Nanobody variants against a glycosyltransferase from Enterobacteriaceae

The target is an Enterobacteriaceae glycosyltransferase, possibly a single domain of it: MKNIAFIITKSEIGGAQTWVNEIANLMKDDCNVYLITSDDGWLTQSNNFHGVYIIPGVKKYFSVSAYFKLIKFLRDNKITSLVASSANAGIYARLAKLACRFNCVYVSHGWSCLYNGDDLKIFFL

Starting nanobody, numbered sequentially along the chain: QVQLQESGGGLVQAGGSLRLSCAASGRTDDIQGMGWFRQAPGKEREFVAAIGLLGTRTYDADSVKGRFAISRDNAKNTVYLQMNSLKPEDTAVYYCAASPIISPDMGYSPDIYWGQGTQVTVSS

All structures and effects described here come from computation, and none has been measured in an experiment.

The first variant changes leucine 54 to methionine and glycine 55 to proline in the nanobody's CDR2, and ranks worse than the starting design, which is the initial baseline. Proline restricts a backbone that glycine leaves flexible, but neither design is placed reliably on the target, so contacts cannot explain the result.

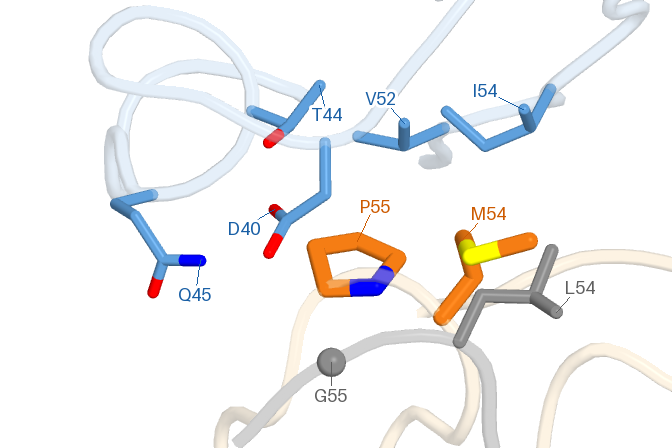
Leucine 54 to methionine and glycine 55 to proline near target Asp40 and Ile54, with old side chains gray, new ones orange and target residues blue. Each close-up shows one of several predicted models, with close polar atoms joined by dashes; some don't hold up in repeat predictions, and the text doesn't count them.

In CDR3, proline 104 to leucine with tyrosine 108 to phenylalanine underperforms in silico. The pair removes a backbone constraint and a hydroxyl group, and the binding mode stays uncertain.

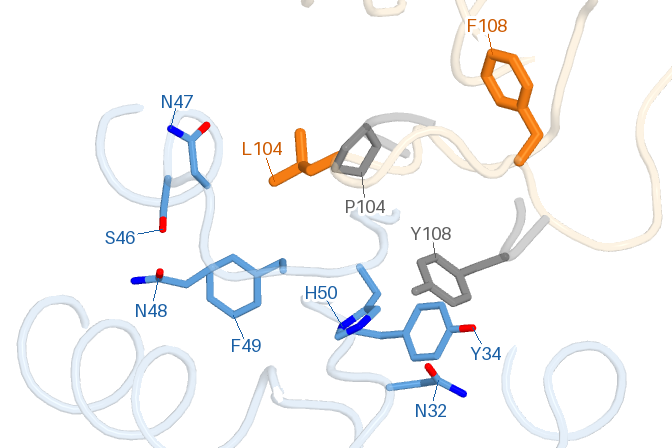
Proline 104 to leucine and tyrosine 108 to phenylalanine, with target Tyr34, Asn47 and His50.

Changing serine 103 to aspartate and proline 110 to glutamine is predicted to be deleterious. CDR3 gains a negative charge and probably some flexibility, but the model is too uncertain to show whether either matters.

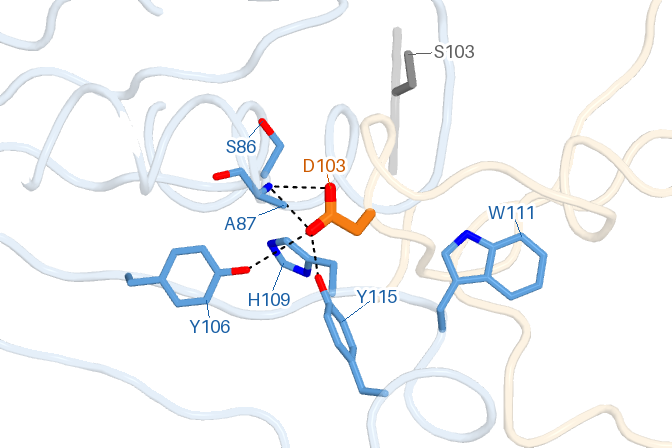
Serine 103 to aspartate, with the old nanobody overlaid on the new pose near target His109 and Trp111.

Isoleucine 102 to valine together with serine 103 to threonine ranks lower than the baseline. One side chain loses a carbon and its neighbour gains one, with no dependable contacts to compare.

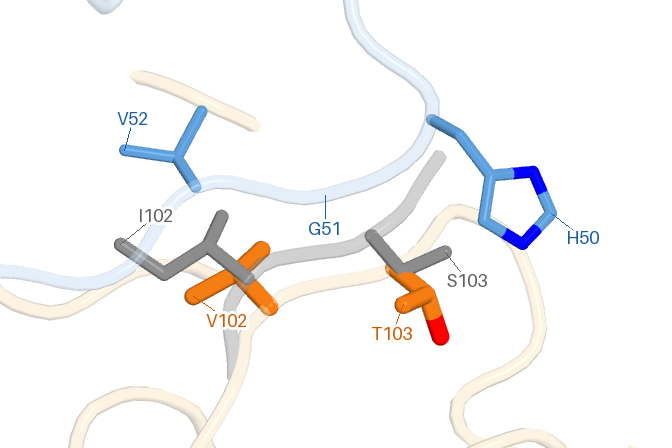
Isoleucine 102 to valine and serine 103 to threonine beside target His50, Gly51 and Val52.

On its own, isoleucine 101 to glutamate is predicted to destabilize the complex. A charge may be unwelcome in place of this hydrophobic side chain, although no reliable structure backs that inference.

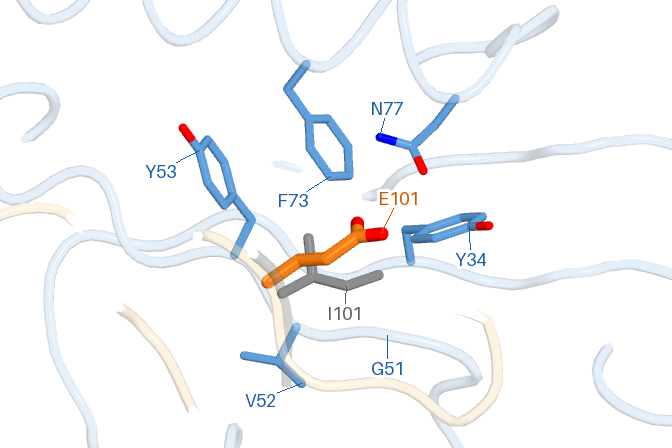
Isoleucine 101 to glutamate near target Tyr34, Tyr53 and Phe73.

A variant combining isoleucine 101 to serine with tyrosine 108 to arginine ranks worse. Both changes make CDR3 more polar, and the nanobody still has no well-defined position on the target.

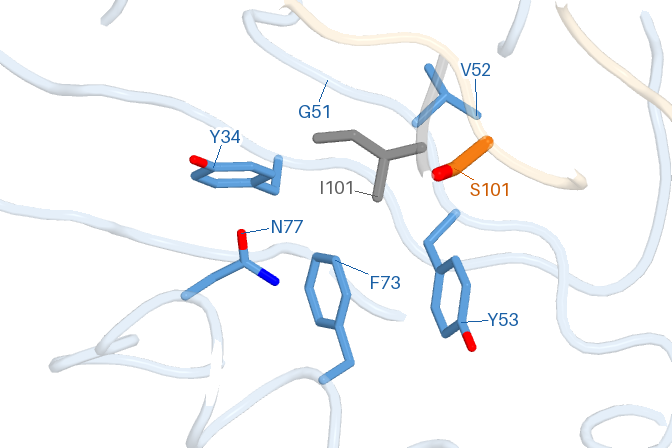
Isoleucine 101 to serine near target Tyr34, Tyr53 and Phe73.

Isoleucine 101 to valine plus serine 103 to alanine underperforms the baseline in silico. The loss of hydrophobic bulk or of the hydroxyl could be responsible, and the uncertain model cannot distinguish them.

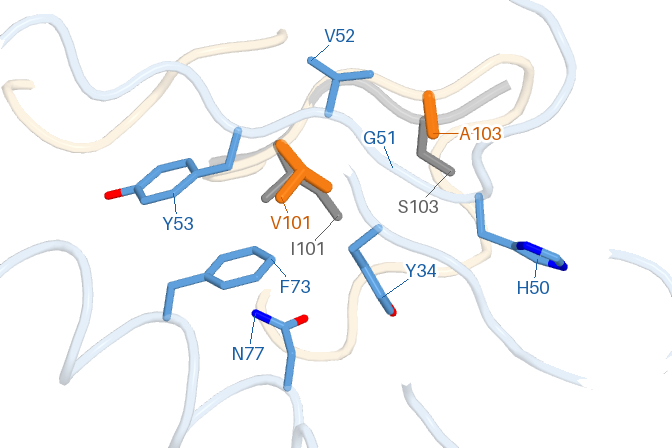
Isoleucine 101 to valine and serine 103 to alanine, with target His50, Tyr53 and Phe73.

Leucine 54 to tyrosine with isoleucine 102 to valine ranks better and becomes the baseline. The model now settles on a binding mode. Nanobody Tyr54 rests against target Asp40 and Ile54, while nanobody Val102 only grazes target His50, Gly51 and Val52. The ring may supply useful packing surface, but the gain cannot be assigned to either change alone.

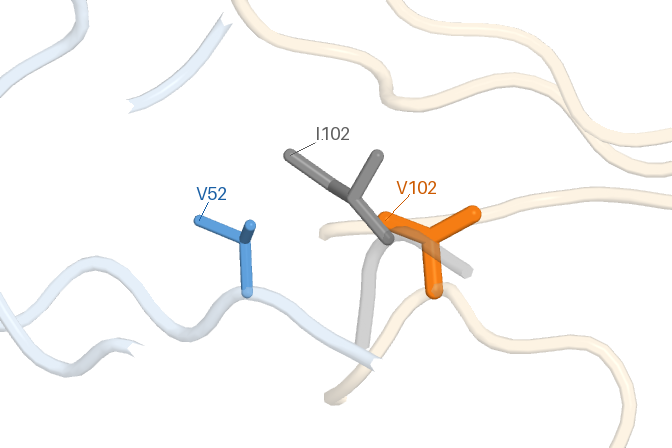
Isoleucine 102 to valine beside target Val52.

Changing aspartate 30 to phenylalanine in CDR1 and tyrosine 54 to threonine is predicted to be deleterious. In the baseline, nanobody Asp30 makes marginal contact with target Lys69, and nanobody Tyr54 lies on target Asp40 and Ile54. The variant can no longer be placed reliably, perhaps because it gives up that packing, a weak charge attraction, or both.

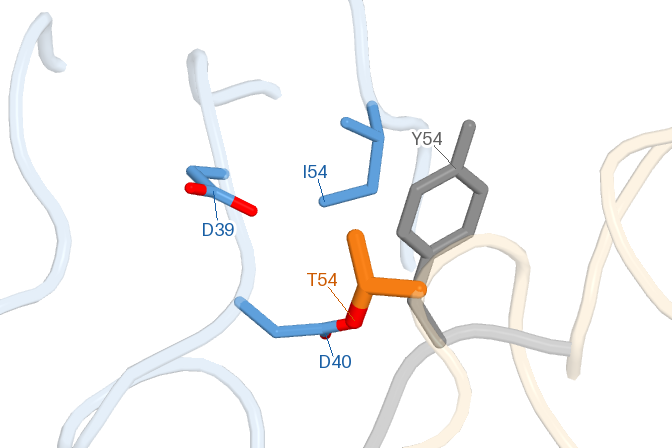
Tyrosine 54 to threonine near target Asp39, Asp40 and Ile54.

Tyrosine 54 to valine with glycine 55 to alanine ranks far higher, and both changes are carried forward. Nanobody Val54 keeps the contact with target Ile54 but not with Asp40. Nanobody Gly55 had a backbone hydrogen bond to target Asp40, whereas Ala55 sits against target Val52. The nanobody's Thr56 now bonds to target Asp40 through both backbone and side chain, and leans on target Gln45. The pair appears to reseat CDR2, matching small nonpolar groups to the target's strand and a hydroxyl to its carboxylate.

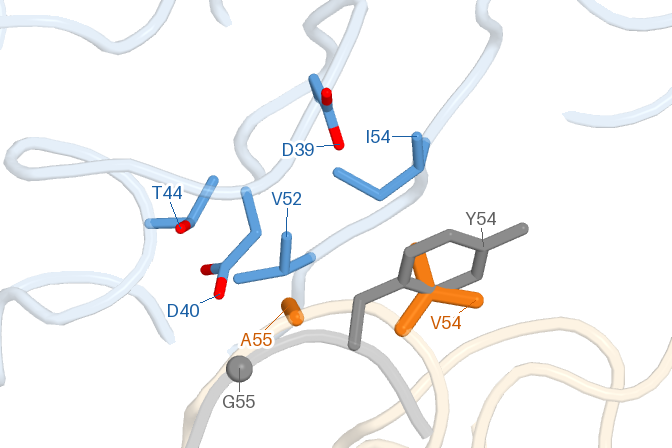
Tyrosine 54 to valine and glycine 55 to alanine, with target Asp40, Val52 and Ile54.

Threonine 56 to serine with arginine 57 to isoleucine is predicted to be neutral and is not kept. Serine retains the hydroxyl and the same contacts with target Asp40 and Gln45. Nanobody Arg57 bonds to the backbone of target Ser46 and lies along Asn47, while isoleucine only brushes target Thr44, Ser46 and Val52. The contacts do not explain why this loss costs so little.

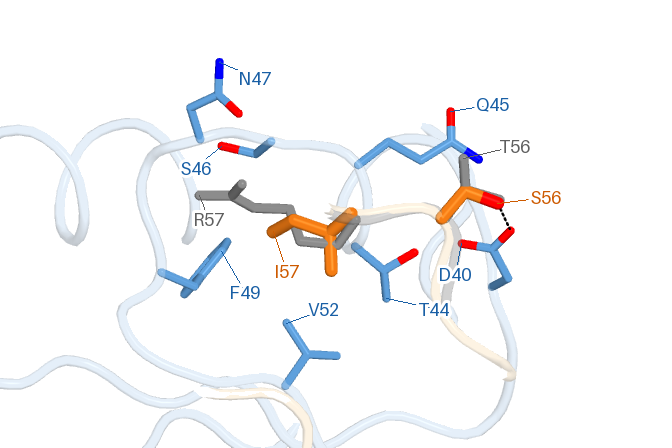
Threonine 56 to serine and arginine 57 to isoleucine, with target Asp40, Gln45, Ser46 and Asn47.

With arginine 57 to tyrosine and isoleucine 101 to lysine, the design ranks far worse. The baseline's Arg57 engages target Ser46 and Asn47, and its Ile101 meets target Tyr34 and Phe73, but the variant has no trustworthy binding mode. A charge at that aromatic patch is a plausible cause, though the tyrosine may contribute.

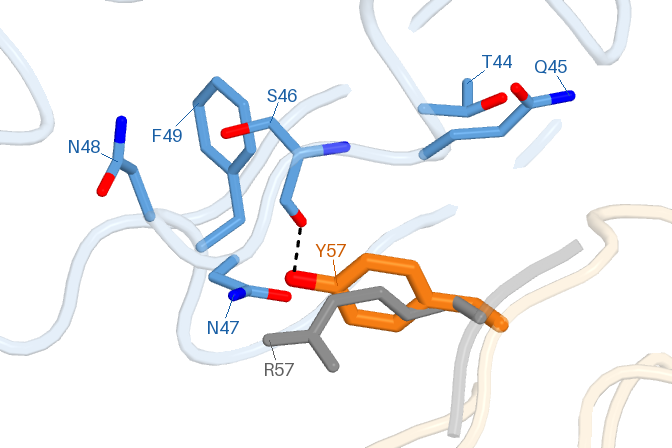
Arginine 57 to tyrosine near target Ser46, Asn47 and Phe49.

Serine 103 to threonine alone ranks lower. Either residue lies against target His50, but nanobody Tyr59 and Pro104 lose their packing on that histidine, and nanobody Val102 loses its backbone hydrogen bond with target Val52. The added methyl seems to displace its neighbours, and new contacts from nanobody Arg57 to target Thr44 and Val52 do not compensate.

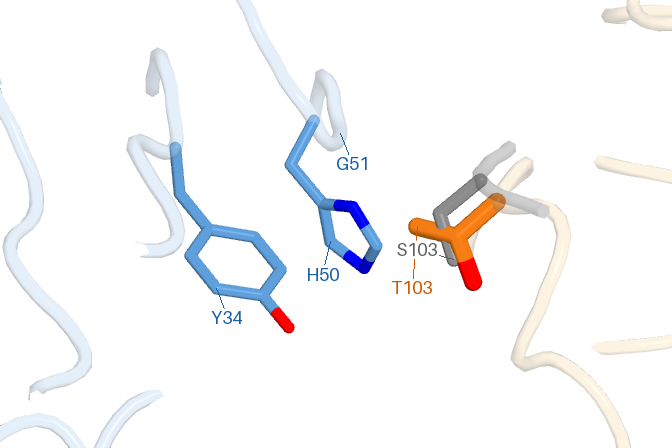
Serine 103 to threonine beside target Tyr34, His50 and Gly51.

Valine 102 to serine is predicted to destabilize the complex. The backbone bond to target Val52 survives, but CDR2 contacts shift: nanobody Ala55 and Thr56 lose their packing on target Val52 and Gln45, and nanobody Tyr59 loses its bond to the backbone of target Phe49. Nanobody Arg57 gains bonds to target Gln45 and Asn47. Valine favors an extended backbone and may help hold both loops in register.

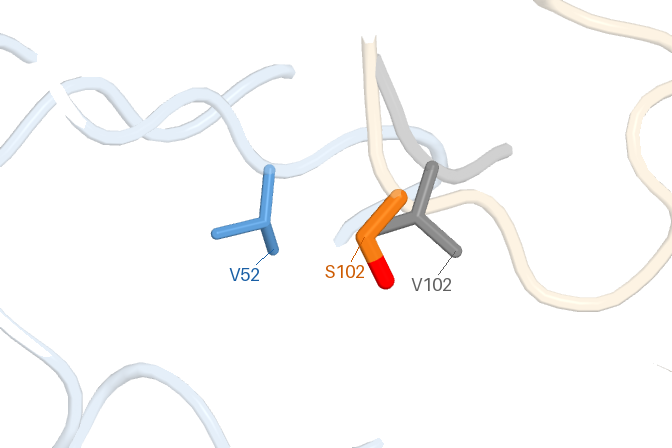
Valine 102 to serine beside target Val52.

Proline 110 to tyrosine ranks about the same, leaving the baseline unchanged. The proline rests on target Asp76, whereas the tyrosine finds no lasting partner, which suggests that this contact contributes little.

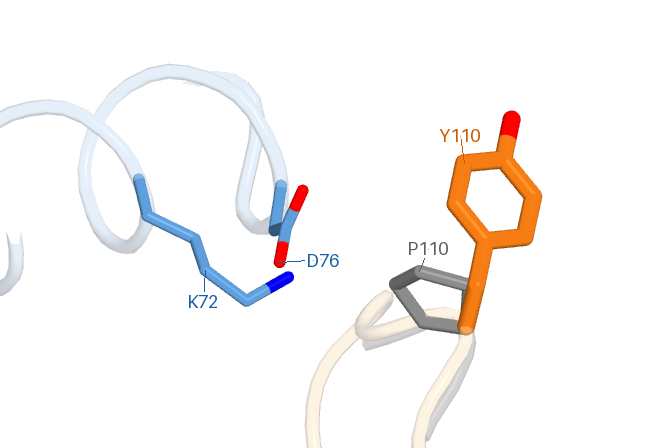
Proline 110 to tyrosine near target Lys72 and Asp76.

Isoleucine 101 to phenylalanine outperforms the baseline in silico and is kept. Where isoleucine touched target Tyr34 and Phe73, the ring reaches target Tyr53, Phe73 and Asn77, spanning a strand and a helix. Nanobody Tyr59 and Ser103 also gain hydrogen bonds to the backbone of target Gly51 and His50, respectively. A larger, flat hydrophobe probably fills this aromatic patch more fully.

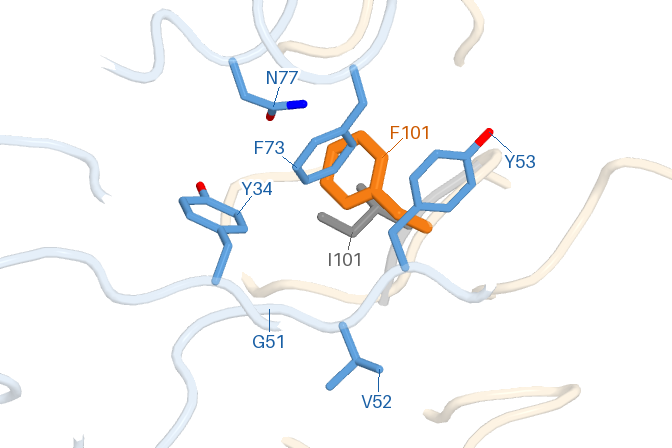
Isoleucine 101 to phenylalanine among target Tyr34, Tyr53, Phe73 and Asn77.

On this new baseline, serine 103 to threonine ranks far lower. Threonine keeps serine's bond to the backbone of target His50 and adds one to its side chain. However, nanobody Ala55 leaves target Val52, and nanobody Arg57 trades its bond and packing at target Asn47 for contact with Val52. The extra local bond appears to be outweighed by disruption in CDR2.

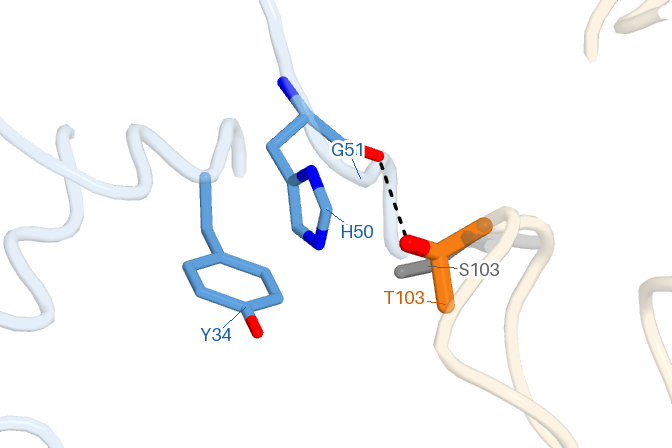
Serine 103 to threonine, with target Tyr34, His50 and Gly51.

Valine 54 to tyrosine with threonine 56 to serine is predicted to be deleterious. Serine preserves the contacts with target Asp40 and Gln45, but tyrosine only skims target Asp40 and Ile54, where valine packed against Ile54. Nanobody Arg57 also loses its packing on target Asn47, and nanobody Tyr59 its bond to target Gly51. The ring may be too bulky for the reseated loop, although its effect is not isolated.

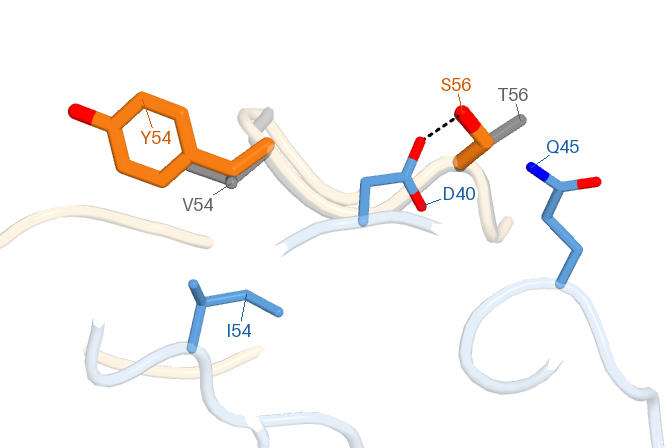
Valine 54 to tyrosine and threonine 56 to serine, with target Asp40, Gln45 and Ile54.

The best design overall carries leucine 54 to valine, glycine 55 to alanine, isoleucine 101 to phenylalanine and isoleucine 102 to valine. It ranks far better than the start and has a confidently predicted interface.

Its sequence: QVQLQESGGGLVQAGGSLRLSCAASGRTDDIQGMGWFRQAPGKEREFVAAIGLVATRTYDADSVKGRFAISRDNAKNTVYLQMNSLKPEDTAVYYCAASPFVSPDMGYSPDIYWGQGTQVTVSS

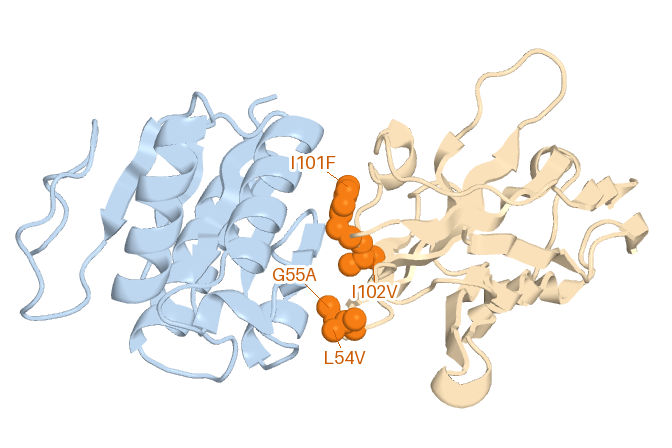
The final complex, with the target pale blue, the nanobody pale orange and side chains that differ from the start as orange spheres.

The predictions favor a binder that grips the target's Gly51 to Ile54 strand and the preceding loop. In CDR3, that means an aromatic residue at 101 against target Tyr53, Phe73 and Asn77, a valine at 102 packing and pairing its backbone with target Val52, and a small serine at 103 bonding to the backbone of target His50. Nanobody Tyr59, Pro104 and Asp105 surround that histidine. Nanobody Gln32 meets target Tyr53 and Ile54, and nanobody Asp111 forms a salt bridge with target Lys72 while lying near the like-charged Asp76, though no variant tests either position.

In CDR2, the predictions favor small nonpolar residues at 54 and 55 against target Ile54 and Val52, and a hydroxyl at 56 for target Asp40. Nanobody Arg57 and Tyr59 bond to the target's loop backbone, although position 57, like 110, shows some tolerance. The changes to avoid are threonine at 103, serine at 102, a charge at 101 and, less certainly, a smaller residue at 101 or a bulky ring at 54 once Ala55 is in place.